Designing a minibinder against a Desulfoluna phasin

The target is the phasin protein from Desulfoluna: MTDKHVHIAGANKEIAANLQGEKKNFTPLTQGAGHAVQSIAQSIAIAVQDSVDTMRSMATVQSATIGVATQKYIETRDHDYVPITEHCKSNLTNTVDYWERVGMTGASILKSYKEIFQK

We start from this 83-residue minibinder: DSRIEFGLSLIAENASIIRILKKAKEEPKKEDDEDSPEHLEGINKLLNILLESLEKKKEMFSDPEIKEKFQELIQKVQEILAA

Every structure and every change in binding described here is a computed prediction, and none has been confirmed by measurement.

1. We begin with L10→F, D33→E and I49→L, whose predicted effect on binding is detrimental. In the starting binder, L10 on helix 1 rests on the target's A59, D33 in a loop forms a salt bridge with the target's R77, and I49 on helix 2 lies against the target's T85. The variant has no reliable placement on the target, so we can neither read its contacts nor single out a substitution. We keep the starting design.

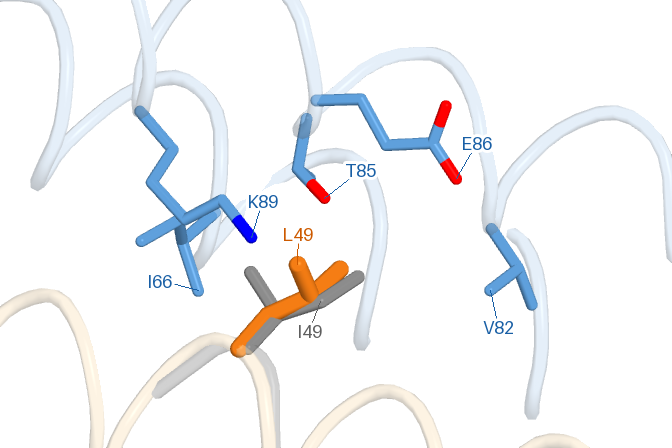
I49→L is laid onto the earlier pose near target I66, V82, T85, E86 and K89, with the old side chain gray, the new one orange and target residues blue. Each close-up shows one of several predicted models, with close polar atoms joined by dashes; the text follows the consensus of the predictions, so the two can differ.

2. Following F6→L, L10→T and I17→L, predicted binding is reduced. These helix 1 positions originally meet the target at R56, at A59, and at I66 and G67, respectively. Giving up an aromatic ring and shrinking a leucine may thin that hydrophobic face, but the new complex is too uncertain to tell.

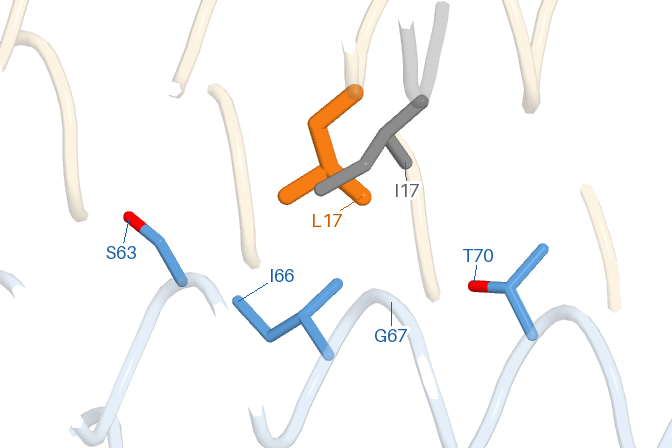
I17→L is shown with target S63, I66, G67 and T70.

3. The binder bearing E52→M is predicted to engage the target less tightly than the best design so far. E52, on helix 2, both lies along the target's K89 and forms a salt bridge with it. Methionine could supply the packing but not the charge. No dependable complex emerges, and the missing charge is the likely reason.

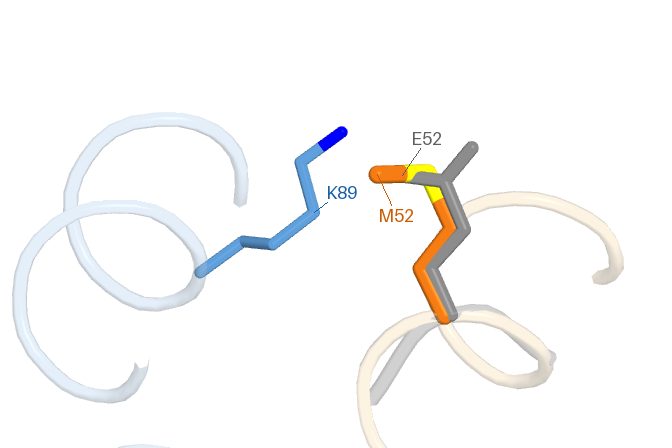
E52→M is laid onto the earlier pose beside target K89.

4. The computed effect of H39→T, K56→Y and M60→R is unfavorable. Along helix 2, H39 hydrogen-bonds to the target's Y73 and R77, K56 touches the target's T93, and M60 covers the target's M55 and A59. Arginine seems a poor match for that last, nonpolar patch, though with no settled binding mode and several substitutions at once, this remains a guess.

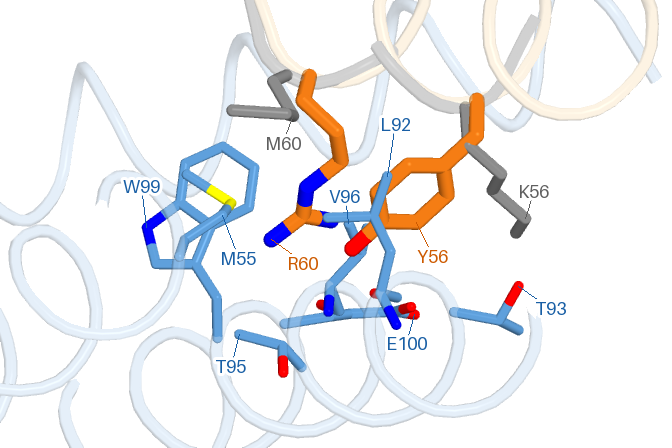
M60→R and K56→Y are laid onto the earlier pose among target M55, L92, T93, T95, V96, W99 and E100.

5. With F6→Y, L10→P and E13→D, binding is expected to weaken. F6 and L10 sit against the target's R56 and A59, while E13 only grazes the target's S63. Proline lacks the backbone hydrogen a helix needs, so it could disrupt helix 1, but the model cannot position this variant with any certainty. The starting design still stands.

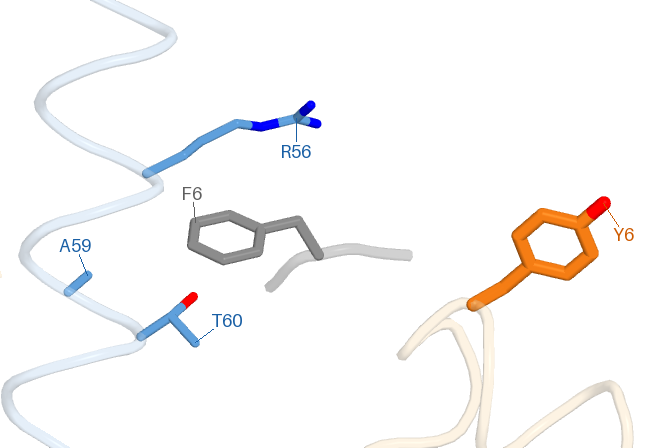
F6→Y is laid onto the earlier pose near target R56, A59 and T60.

6. The binder bearing I49→V is predicted to engage the target far more tightly than the best design so far. Valine keeps isoleucine's contact with the target's T85 and adds the target's E86. Elsewhere, the binder's E13 now lies against the target's S63 and hydrogen-bonds to the backbone of its A64, and the binder's H39 settles onto the target's Y73. Removing a single methyl group may let both helices seat more closely. We carry V49 forward.

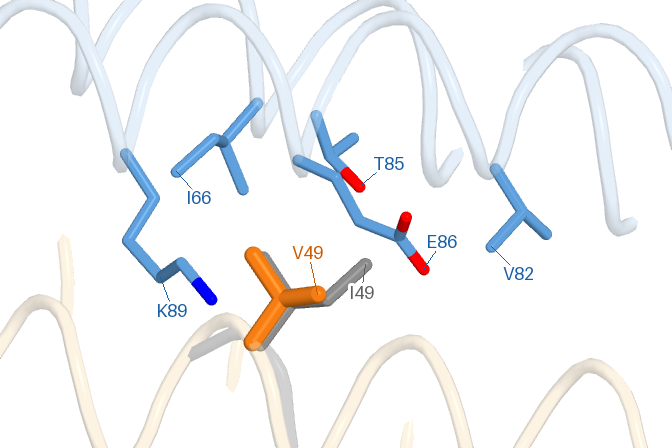
I49→V is shown with target I66, V82, T85, E86 and K89.

7. The predicted effect of A24→V, E38→N and K57→E is strongly detrimental. The binder's A24 touches the target's I74, and its E38 makes backbone hydrogen bonds with the target's Y73 and H79. Its K57 hydrogen-bonds to the target's Q62 and S63 and leans on L92 there. Swapping that lysine for a shorter acid could undo these interactions, but we have no trustworthy complex and cannot divide the blame.

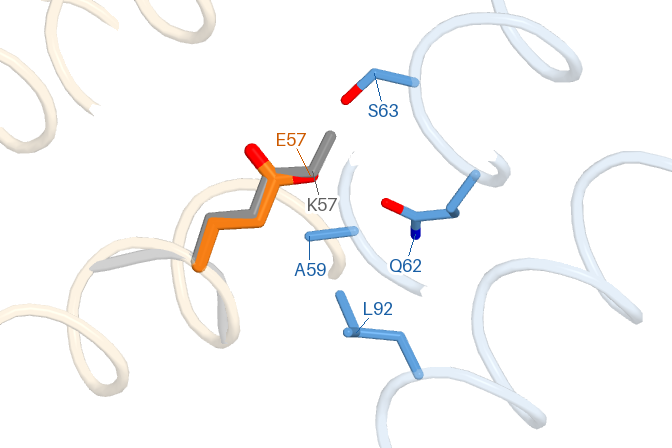
K57→E is laid onto the earlier pose near target A59, Q62, S63 and L92.

8. Following F61→Y, computed binding falls sharply. F61 sits in a binder loop and makes no consistent contact with the target, yet adding a hydroxyl leaves the variant without a clear docking position. The contacts do not explain this; the phenylalanine may support the binder's own fold.

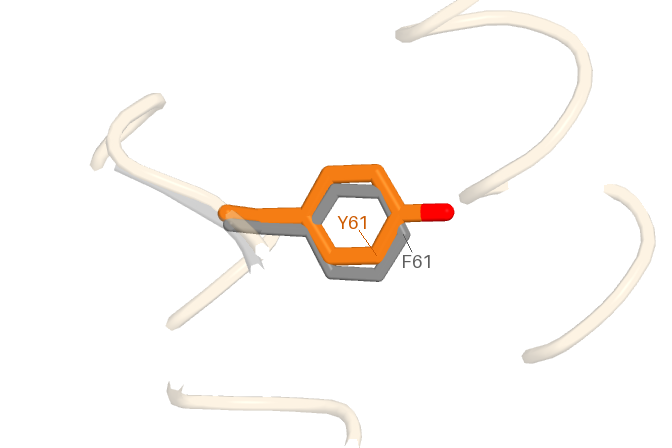
F61→Y is shown with no target residue close enough to be drawn.

9. The binder bearing H39→R is expected to hold the target far less tightly than the best design so far. The histidine nestles against the target's Y73 and R77, with a backbone hydrogen bond to Y73. Its replacement yields no credible complex. An arginine would bring positive charge next to R77, and, like the threonine in round 4, it lacks the ring that seems to fit here.

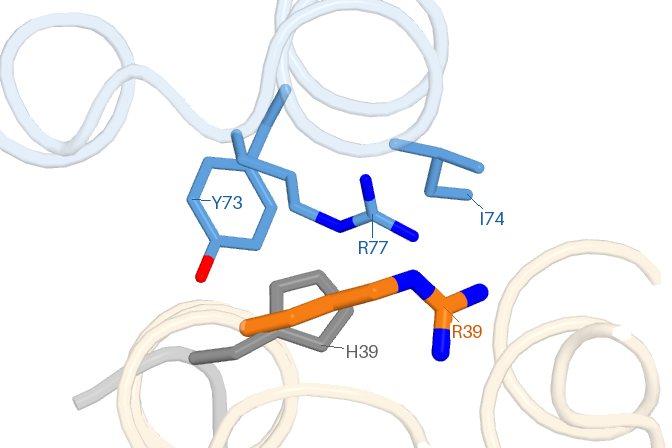
H39→R is shown with target Y73, I74 and R77.

10. The modelled effect of K45→W is highly unfavorable. K45, on helix 2, lies against the target's V82. Tryptophan offers more hydrophobic surface, but it is bulky and rigid where lysine can bend. Crowding is a plausible explanation, although the variant's placement is too doubtful to show it.

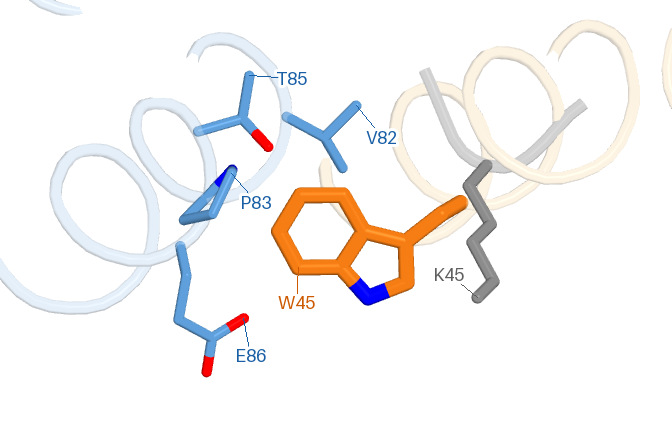
K45→W is shown with target V82, P83, T85 and E86.

11. After E13→N, predicted binding is greatly reduced. Since round 6, the binder's E13 has rested on the target's S63 and hydrogen-bonded to the backbone of its A64. Asparagine is shorter and neutral, so it may fail to reach those partners. The calculation finds no convincing complex in which to check.

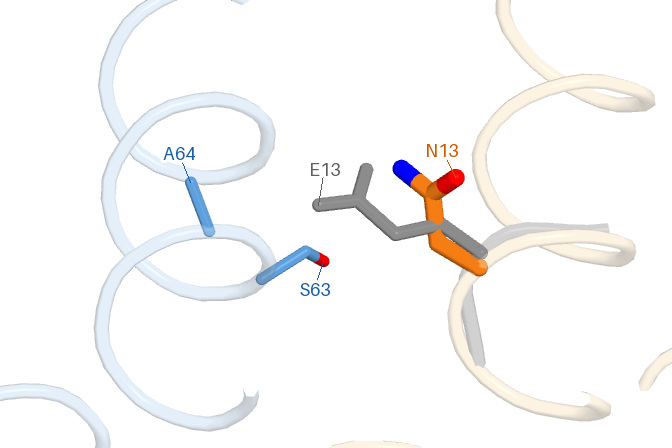
E13→N is laid onto the earlier pose beside target S63 and A64.

12. The binder bearing L10→M, E13→R and K56→R is predicted to engage the target much less tightly than the best design so far. Beforehand, L10 meets the target's A59, E13 its S63 and A64, and K56 its L92 and T93. The new contacts are unresolved. Given round 11, losing the glutamate is a reasonable suspect, but it is not isolated here. We stay with the round 6 design.

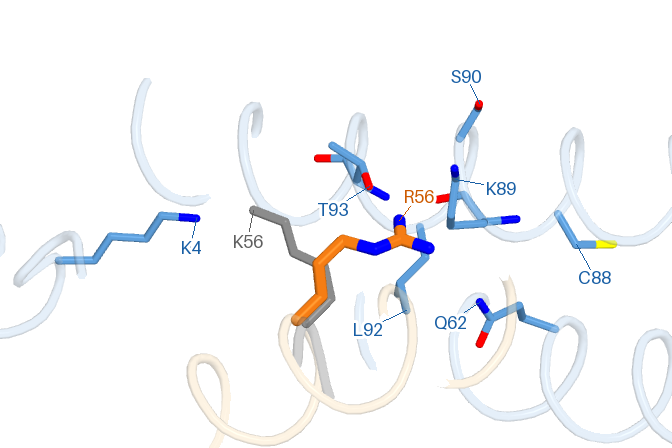
K56→R is laid onto the earlier pose among target K4, Q62, C88, K89, S90, L92 and T93.

13. The predicted effect of R3→E is favorable. R3, at the start of helix 1, presses against the target's R56, putting positive charges side by side. The glutamate only brushes R56 in this model, so the gain probably reflects relief of repulsion, perhaps with some attraction at a distance. We carry E3 forward.

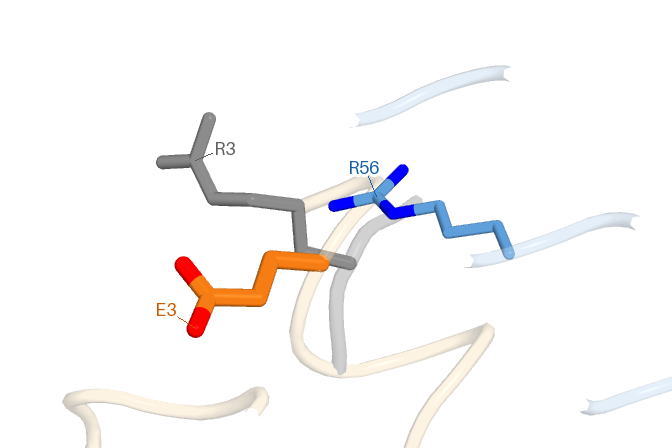
R3→E is shown beside target R56.

14. Following N14→D, K56→V and E59→R, computed binding is enhanced. The binder's E59 sat near a like charge, the target's E100; arginine instead forms salt bridges with the target's D97 and E100 and lies on its V96. Valine at binder position 56 gives up lysine's bridge to D97 but keeps the packing on the target's L92, T93 and V96. The binder's D14 loses asparagine's hydrogen bond to the target's S63, and the binder's E13 gains one. Binder I17 trades target I66 for T70, and binder I20 reaches target Q71, while the L10 contact with target A59 and the S53 hydrogen bond to target Q62 disappear. Better charge matching is an appealing explanation, but the credit belongs to the set, and we keep all three substitutions.

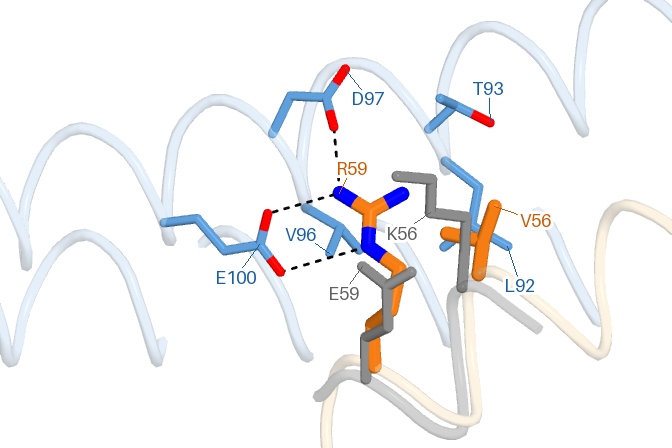
E59→R and K56→V are shown with target L92, T93, V96, D97 and E100.

15. The binder bearing S53→R is predicted to engage the target far less tightly than the best design so far. This small serine on helix 2 only skims the target's I66, K89 and L92. With arginine, the binder shifts, and the new side chain hydrogen-bonds to the target's T54 and lies against its T54, S57 and M58. Binder E13, I20 and E38 lose their links to target S63, Q71 and Y73, respectively. Arginine probably cannot fit in the original arrangement, and its new contacts do not appear to compensate.

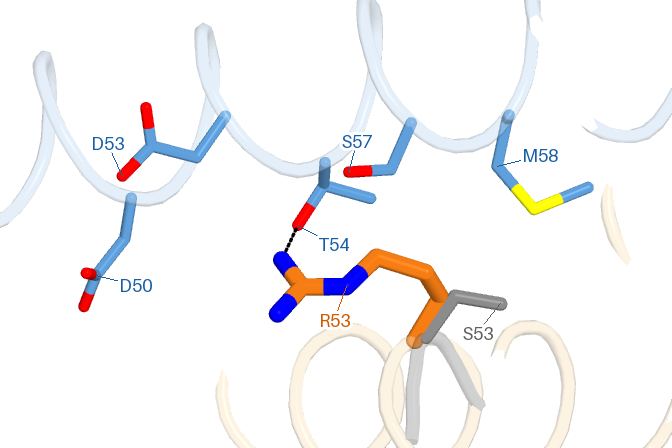
S53→R is shown near target D50, D53, T54, S57 and M58, with the old binder laid onto the new pose.

16. The computed effect of E3→Q is strongly detrimental. In the best design so far, E3 now forms a salt bridge with the target's R56. Glutamine has nearly the same shape but no charge, and the variant has no well-defined binding mode. Together with round 13, this suggests that the negative charge itself matters, beyond merely removing the arginine.

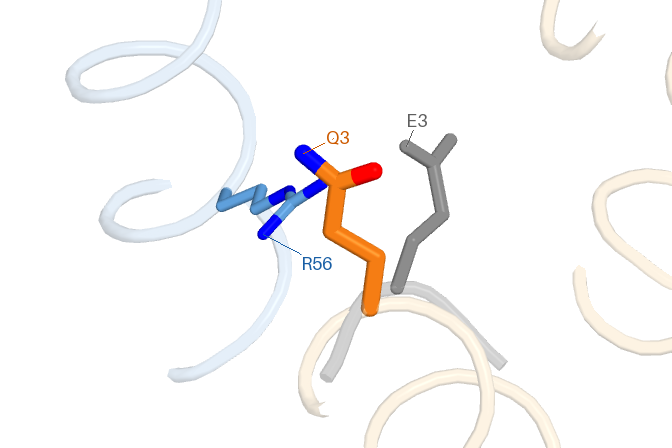
E3→Q is laid onto the earlier pose beside target R56.

The best design overall is therefore the one from round 14, carrying R3→E, N14→D, I49→V, K56→V and E59→R. Its interface is modelled with confidence, and it is predicted to bind far better than the starting design: DSEIEFGLSLIAEDASIIRILKKAKEEPKKEDDEDSPEHLEGINKLLNVLLESLEVKKRMFSDPEIKEKFQELIQKVQEILAA

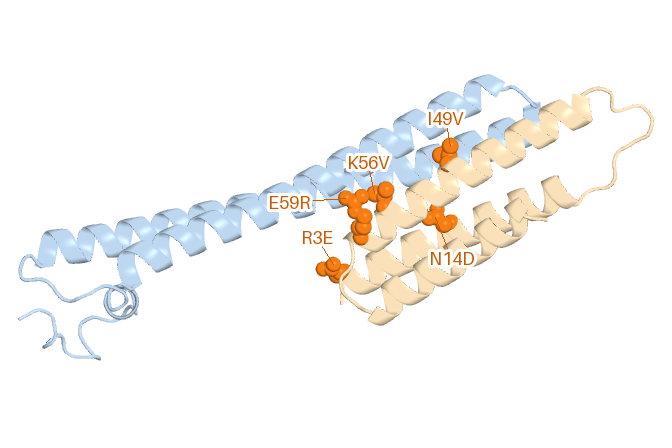
The whole final complex is shown with the target pale blue, the binder pale orange and the side chains that differ from the start as orange spheres.

So what does this target want? The predictions favor opposite charges at its charged residues: acids at binder positions 3, 33 and 52, facing target R56, R77 and K89, and arginine at binder position 59, facing target D97 and E100. Single substitutions support this at positions 3 and 52; the rest relies on modelled contacts and combined changes.

Between those charges, the predictions favor close nonpolar packing. Binder F6, I17, I20 and L21 follow the target from R56 to Q71, while L46, V49, V56 and M60 cover target residues including Y73, V82, T85, L92, V96 and M55. The compact valine at 49 gives the largest predicted gain. The models also favor keeping the binder's E13 and K57 as hydrogen-bond partners for target S63, and its H39 against target Y73 and R77.

What the predictions disfavor is like charges facing each other, neutral replacements for the acids at binder positions 3, 13 and 52, and larger side chains at 45 and 53. They also favor leaving the binder's F61 alone, even though it makes no lasting contact with the target.